# Designing a minibinder against a bacterial YCII-related domain-containing protein

Target sequence: MLHLLSLHYTGSEEAAEPFVEDHVSYLDRHHRDGTFLVSGQTTPTSIGGAIVAHGVDRATIEQITAQDPFVANGVATYSVTTIIPGRVHPDLAGLLNPAG

Starting binder sequence: MNKDVSKMSPKDIHELFMEMQRRDPELARIDQKYRKLLRNAESYEEKKRIFRRYERALRRFFAKHGPEYGKYAEAVLKFLEKVVFKF

Here is the predicted structure of the unmutated complex.
């Protein structure tokens, strides 16, 4: 399963600034454990951000998003879109569909 | 007013930087200019180039405004780097 996580600020982007260090730590943890493959800000950055995640089921990724310090402090929310990859670029195939 | 930087949380640094901008319109103009450019950057490399310019402008401001602001410069810049590259 691949999860597309869309993060939206509930207010201004600036309202989230006091919680950014905790948010970065949260992202770093999930990049280290391999659950988050990509994270980035939107363009324009005032909308929010996005994360590509994998390796866990839908219920687990929903729990992970709820733990984001931005969510816990009420400055952002997530929308989650889960897909079953159908076509995958050859350079990503081993990463997204390990043998087994 | 005269705070120990080593004991300041990210929330404290944020509030300090907001207070500096309220007291000094030049700093507010610098911040607004570069925040607008960063908001609309179209690549990670463009964001890095804009952030380096923002960092240089802030360093010039802090140097110009002497010991009152200058002792906070490193803490403020580290905080802002995390804010700009928060994903």
């Amino acid at each position: 399963m691949l999860h597309l996580l869309s993060l939206h600020y509930t207010g201004s982007e600036e309202a989230a600034e006091p919680f950014v260090e905790d948010h970065v730590s949260y992202l770093d943890r999930h990049h280290r454990d391999g659950t988050f493959l990509v994270s980035g800000q939107t363009t324009p950055t005032s909308i929010g951000g996005a994360i590509v995640a994998h390796g866990v089921d839908r219920a687990t990724i929903e729990q992970i998003t709820a733990q984001d310090p931005f969510v816990a402090n009420g400055v952002a929310t997530y929308s989650v879109t889960t897909i079953i990859p159908g076509r995958v670029h050859p350079d990503l195939a081993g990463l997204l569909n390990p043998a087994g | 007013m005269n705070k120990d930087v080593s004991k300041m949380s990210p929330k404290d640094i944020h509030e300090l930087f907001m207070e500096m901008q309220r007291r000094d319109p030049e700093l507010a103009r610098i911040d607004q200019k570069y925040r607008k450019l960063l908001r609309n950057a179209e690549s990670y490399e463009e964001k890095k180039r804009i952030f380096r310019r923002y960092e240089r402008a802030l360093r010039r401001f802090f140097a110009k405004h002497g010991p009152e602001y200058g002792k906070y410069a490193e803490a403020v810049l580290k905080f802002l780097e995390k804010v700009v590259f928060k994903f």

Every structure and every effect on binding described here was computed, not measured in an experiment.

## Design 1: K11I/V83I

Binder K11, in helix 1, rested against target P18, and V83, in helix 4, against target E17 and V20. For K11I/V83I, the model expected binding to fall.

Both isoleucines kept those partners, but binder H14 stopped packing against target E17. The new shapes may have disturbed the seating of the helices. The starting design remained the running best.

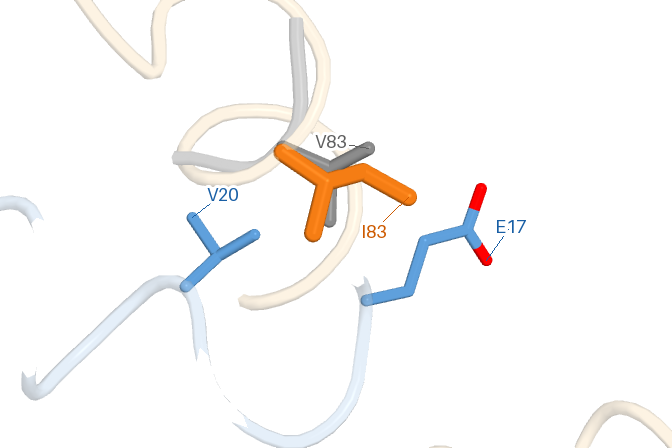
V83I beside target E17 and V20, with the old side chain gray, the new one orange and target residues blue. These views use one predicted model apiece and draw its polar contacts as dashes; the discussion ignores those that don't recur across predictions.

## Design 2: P10F/K86P

Binder P10, in helix 1, touched target E21, while loop residue K86 formed a salt bridge with target E13 and touched V20. With P10F/K86P in place, the binder was predicted to far outperform the running best.

F10 spread across target P18, V20 and E21, P86 met V20 and Q41, and binder F87 gained target G48. Broader aromatic coverage and a stiffer tail plausibly outweighed the lost salt bridge and the loosening of binder H14 and F79 from target E17. Both changes were carried forward.

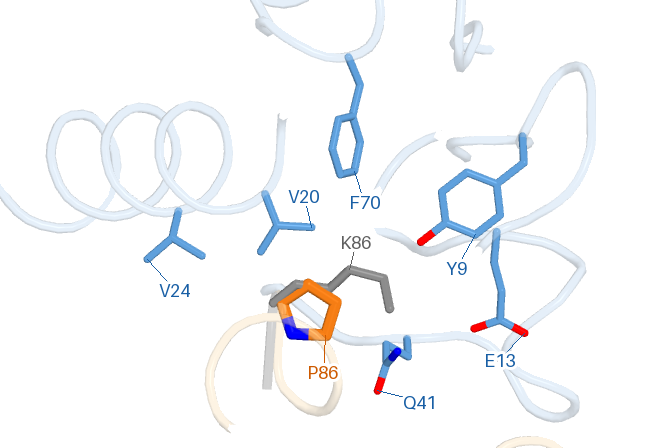
K86P with target Y9, E13, V20, V24, Q41 and F70.

## Design 3: N2E/R23E

Neither binder N2, in a loop, nor R23, in helix 1, had a lasting contact with the target. The binder was modified through N2E/R23E, and its predicted affinity held steady.

The glutamates also stayed off the interface, which probably explains why their charge mattered little. They were not kept.

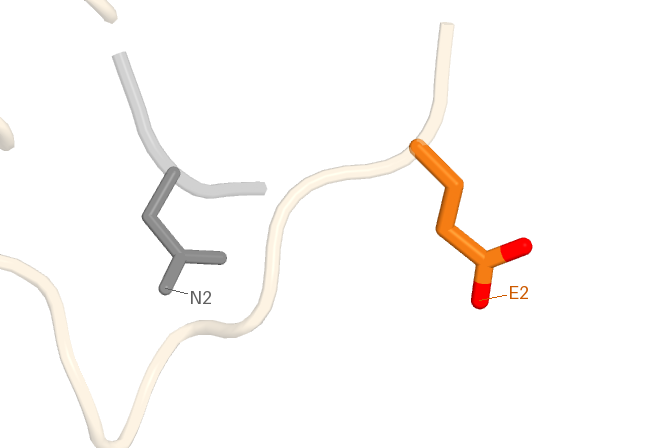
N2E, with the old binder laid onto the new pose and no target residue near enough to draw.

## Design 4: D24N/P67D

Binder D24 and P67 lay in loops, without stable target partners. For D24N/P67D, the model expected binding to hold.

Neither replacement engaged the target, so the interface seemingly had little to gain or lose. The running best stood.

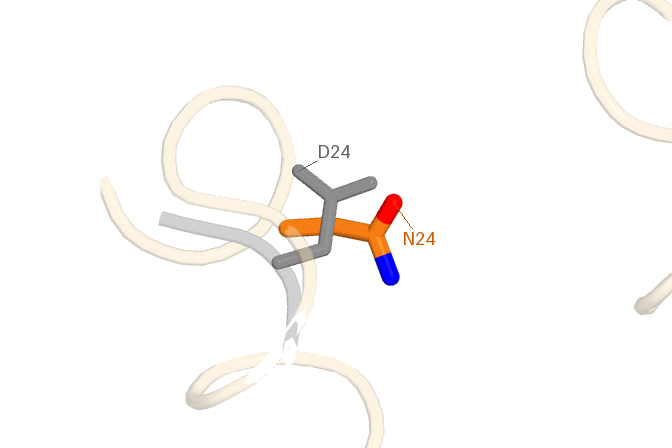
D24N, with no target residue close enough to show.

## Design 5: K47R/V83T

Binder K47, in helix 3, hydrogen-bonded to target Q41, and V83 leaned on target E17 and V20. With K47R/V83T in place, the binder was predicted to fall far short of the running best.

R47 kept its bond and reached target T45, T83 kept valine's partners, and binder V84 gained a backbone hydrogen bond to target Q41. These contacts do not explain the drop, though burying threonine's hydroxyl beside target V20 could be costly. Both changes were discarded.

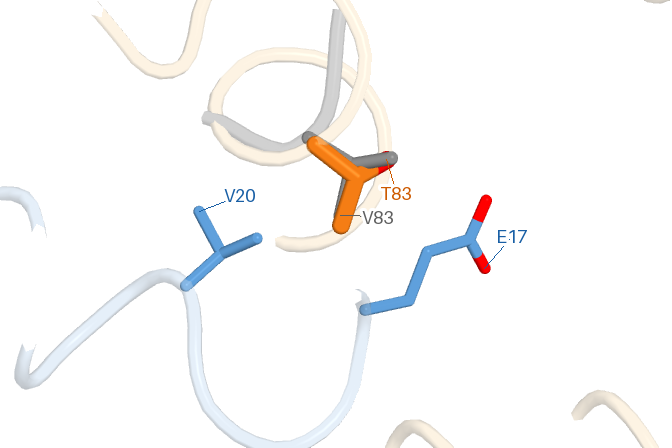
V83T beside target E17 and V20.

## Design 6: N40E/K47R

Binder N40, in helix 2, only grazed target P44, while K47 bonded to target Q41. After modification through N40E/K47R, the binder's computed affinity fell.

E40 found no steady partner, and R47 again held target Q41 and T45. Binder R39, however, lost its backbone hydrogen bond to target T45 and its contact with S46, a plausible cause. K47R had now accompanied two declines, though never alone. The pair was dropped.

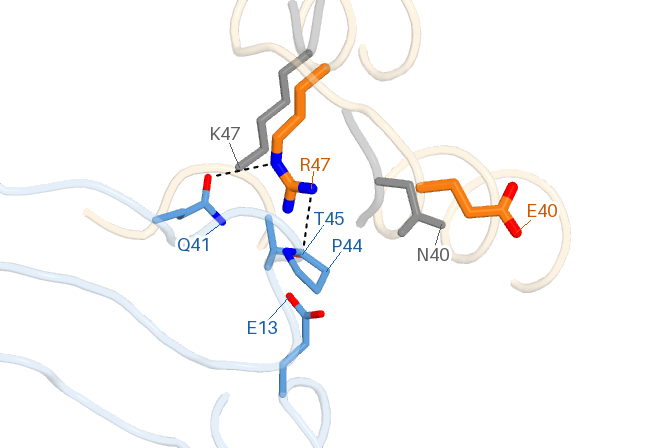
N40E/K47R with target E13, Q41, P44 and T45.

## Design 7: F10Y/K11S

Binder F10 covered target P18, V20 and E21, and K11 lay along target P18 and F19. For F10Y/K11S, the model expected binding to fall sharply.

Y10 retained only target E21, and the short S11 just brushed P18. Binder K82 lost its salt bridge to target E21, and P86 left target V20. Contacts gained by binder H14 and F79 apparently could not offset these losses. Neither change was kept.

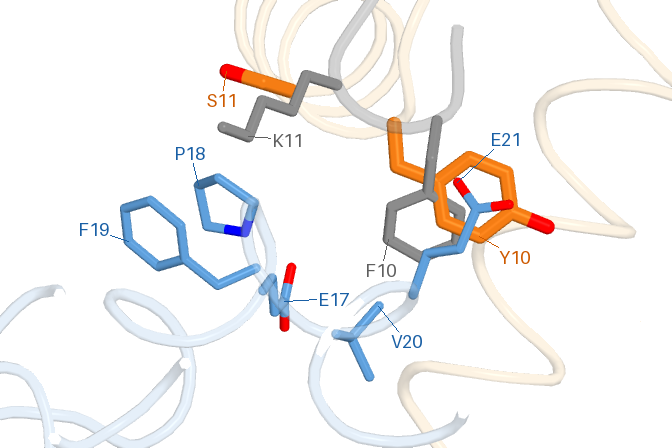
F10Y/K11S with target E17 through E21.

## Design 8: R39Q/P86W

Binder R39, in helix 2, formed a salt bridge with target E13, bonded backbone to backbone with T45 and touched S46. Binder P86 sat against target V20 and Q41. With R39Q/P86W in place, the modelled binder underperformed the running best.

Q39 kept target T45 and S46 but, being neutral, lost the salt bridge. W86 shifted to target V24, and binder F87 lost its hydrogen bond to target S39 and its contact with G48. Lost charge pairing or a displaced tail could each be responsible. The running best was retained.

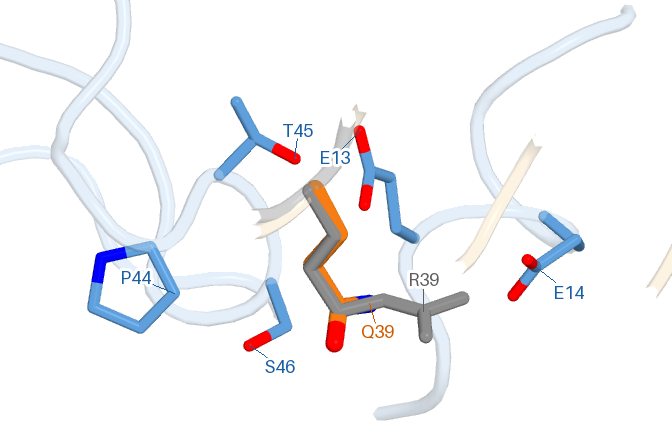
R39Q with target E13, E14, P44, T45 and S46.

## Design 9: F10P/I13V

Binder F10 spanned target P18, V20 and E21, whereas I13, also in helix 1, had no regular target partner. The binder was altered through F10P/I13V, and its predicted affinity fell steeply.

P10 reached only target E21, and V13 stayed uninvolved. This suggested that the phenylalanine ring mattered, although an internal effect of I13V could not be excluded. Both changes were set aside.

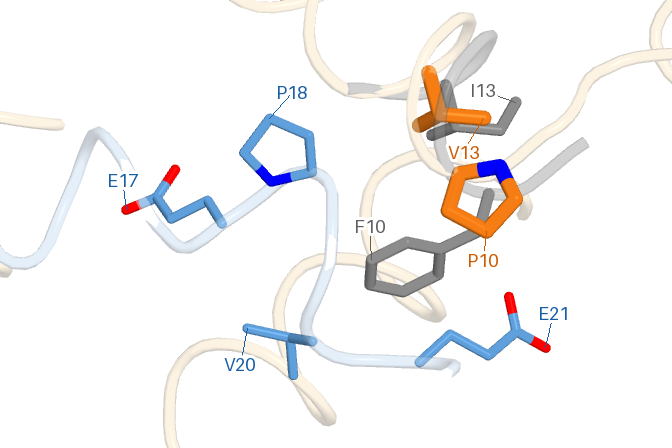
F10P/I13V with target E17, P18, V20 and E21.

## Design 10: R39H/K82T

Binder R39 paired with target E13 and held T45 and S46, while K82, in helix 4, paired with target E21. For R39H/K82T, the model expected a large fall in binding.

H39 hydrogen-bonded to target E13, E14 and T45, and T82 merely skimmed V20, E21 and V24. Both salt bridges were gone, and hydrogen bonds seemed a poor substitute on this acidic helix. The pair was not adopted.

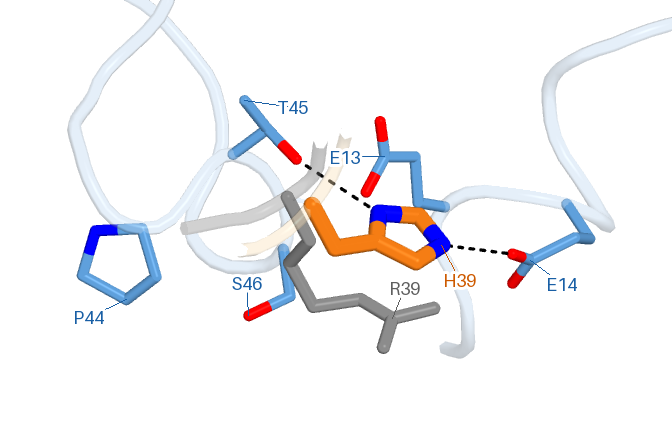
R39H with target E13, E14, P44, T45 and S46.

## Design 11: F10L/K11F

Together, binder F10 and K11 covered target P18 through E21. With F10L/K11F in place, the binder was predicted to trail the running best by a wide margin.

The model could not place this binder reliably, so no contacts account for the result. Hydrophobic character alone was apparently not enough here, and the changes were dropped.

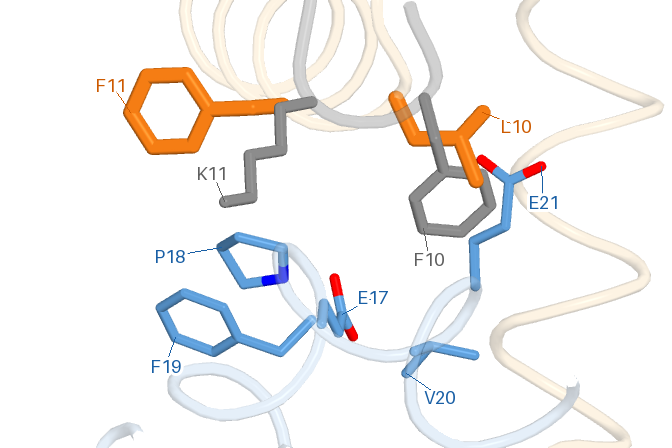
F10L/K11F with target E17 through E21.

## Design 12: F10P/K47Q

Binder F10 lay over target P18, V20 and E21, and K47 bonded to target Q41. Once the binder was modified through F10P/K47Q, its computed affinity fell.

Q47 preserved the hydrogen bond, while P10 again touched only target E21, making the missing ring the likelier cause. The contacts do not show why this decline was milder than with F10P/I13V. The running best stayed.

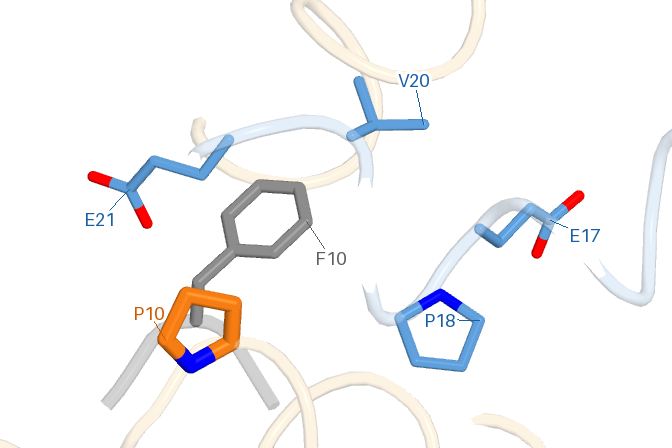
F10P with target E17, P18, V20 and E21.

## Design 13: A75P/F79Y

In binder helix 4, A75 had no persistent target contact, and F79 scarcely reached target E17. For A75P/F79Y, the model expected binding to rise.

Y79 hydrogen-bonded to target E17, while P75 stayed off the interface. A hydroxyl suits a carboxylate better than a bare ring does, so tyrosine was the likelier contributor, although proline may have adjusted the helix. Both changes joined the running best.

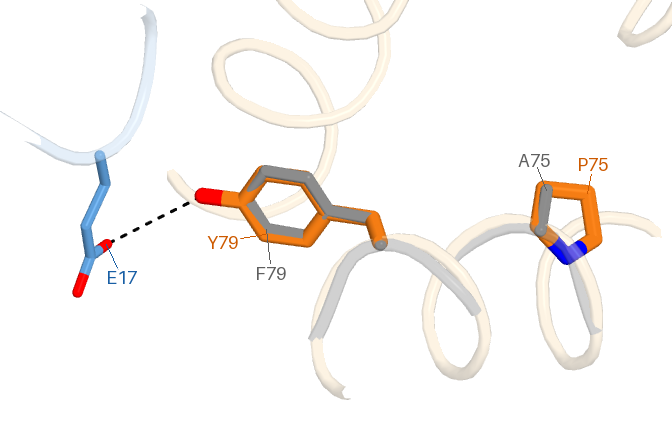
A75P/F79Y with target E17.

## Design 14: F10N/R39A

Binder F10 covered target P18, V20 and E21, and R39 now formed salt bridges with target E13 and E14 besides holding T45 and S46. With F10N/R39A in place, the modelled binder greatly underperformed the running best.

No trustworthy bound arrangement emerged. Removing a ring and a positive charge together presumably weakened separate anchors. Neither change was retained.

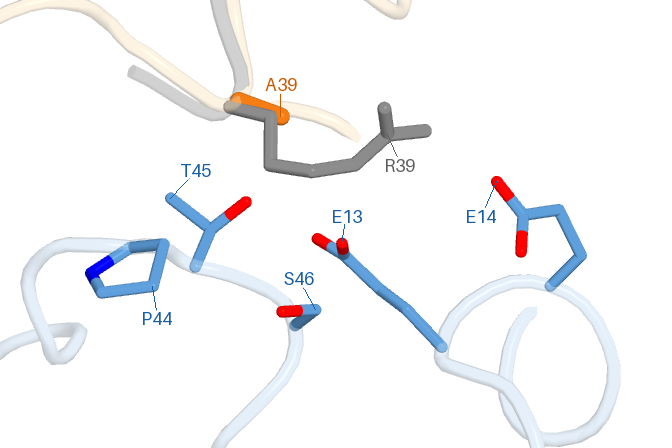
R39A with target E13, E14, P44, T45 and S46.

## Design 15: R39M/F87T

Binder R39 engaged target E13, E14, T45 and S46. The binder's terminal F87 nestled among target L7, H23, L27, S39, G40, Q41, G48 and G49, with a backbone hydrogen bond to S39. The binder was changed through R39M/F87T, and its predicted affinity fell.

M39 kept target T45 and S46 without the salt bridges, and T87 left the pocket, only grazing target V24. Binder K82 lost its salt bridge and P86 its contact with target V20. The empty pocket and missing charge pairs probably both contributed. The pair was discarded.

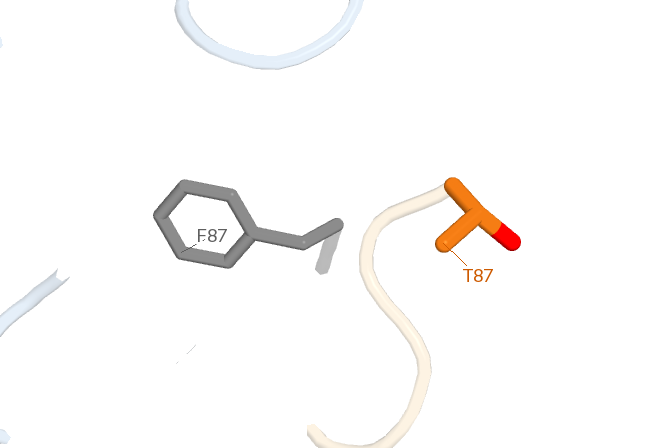
F87T, with the old binder superimposed on the new pose and no target residue near enough to draw.

## Design 16: R35K/V84Y

Binder R35, in helix 2, formed a salt bridge with target E17, and V84, in helix 4, lightly touched target Q41. For R35K/V84Y, the model expected binding to fall steeply.

K35 kept the bridge and added target E14, while Y84 only brushed E17 and Q41. Binder R39 lost target S46, Y79 its hydrogen bond and K82 its salt bridge. The shorter lysine or bulkier tyrosine may have shifted the whole binder. These changes were not kept.

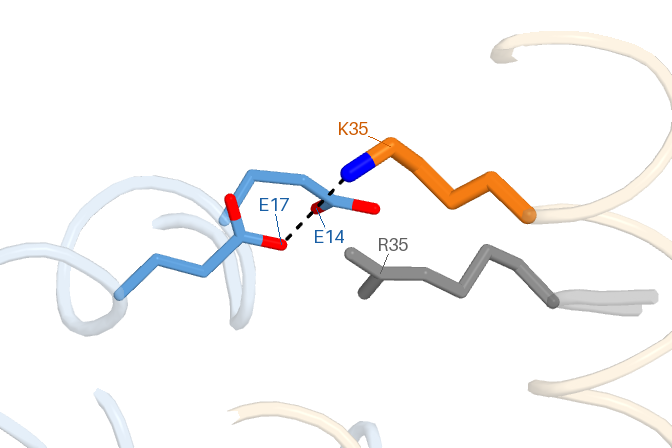
R35K with target E14 and E17.

## The final design

The overall best was design 13, which carried P10F/A75P/F79Y/K86P and was predicted to bind far better than the start.

Final sequence: MNKDVSKMSFKDIHELFMEMQRRDPELARIDQKYRKLLRNAESYEEKKRIFRRYERALRRFFAKHGPEYGKYAEPVLKYLEKVVFPF

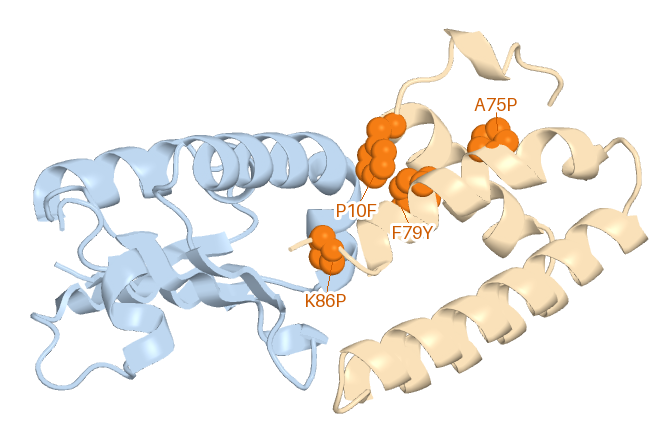
The final complex, with the target pale blue, the binder pale orange and side chains that differ from the start as orange spheres.

## What this target wants from a binder

Because changes came in pairs, preferences at single positions remain inferences. The predictions favored phenylalanine at binder position 10, over target P18, V20 and E21, and at 87, in the pocket lined by target L7, H23 and L27. Binder K11, V83 and P86 supplied neighboring packing.

Around the target's acidic helix, the predictions favored long, positively charged binder side chains: R35 for target E17, R39 for E13 and E14, and K82 for E21. Binder Y79 and K47 added hydrogen bonds to target E17 and Q41, respectively.

The predictions disfavored designs that replaced binder F10, even with tyrosine or leucine, removed the arginine at 39, or shrank F87. Seemingly conservative changes such as R35K, K47R, V83I and V83T also accompanied declines, as did bulky rings at 11, 84 and 86. Altering charge away from the interface brought no predicted gain.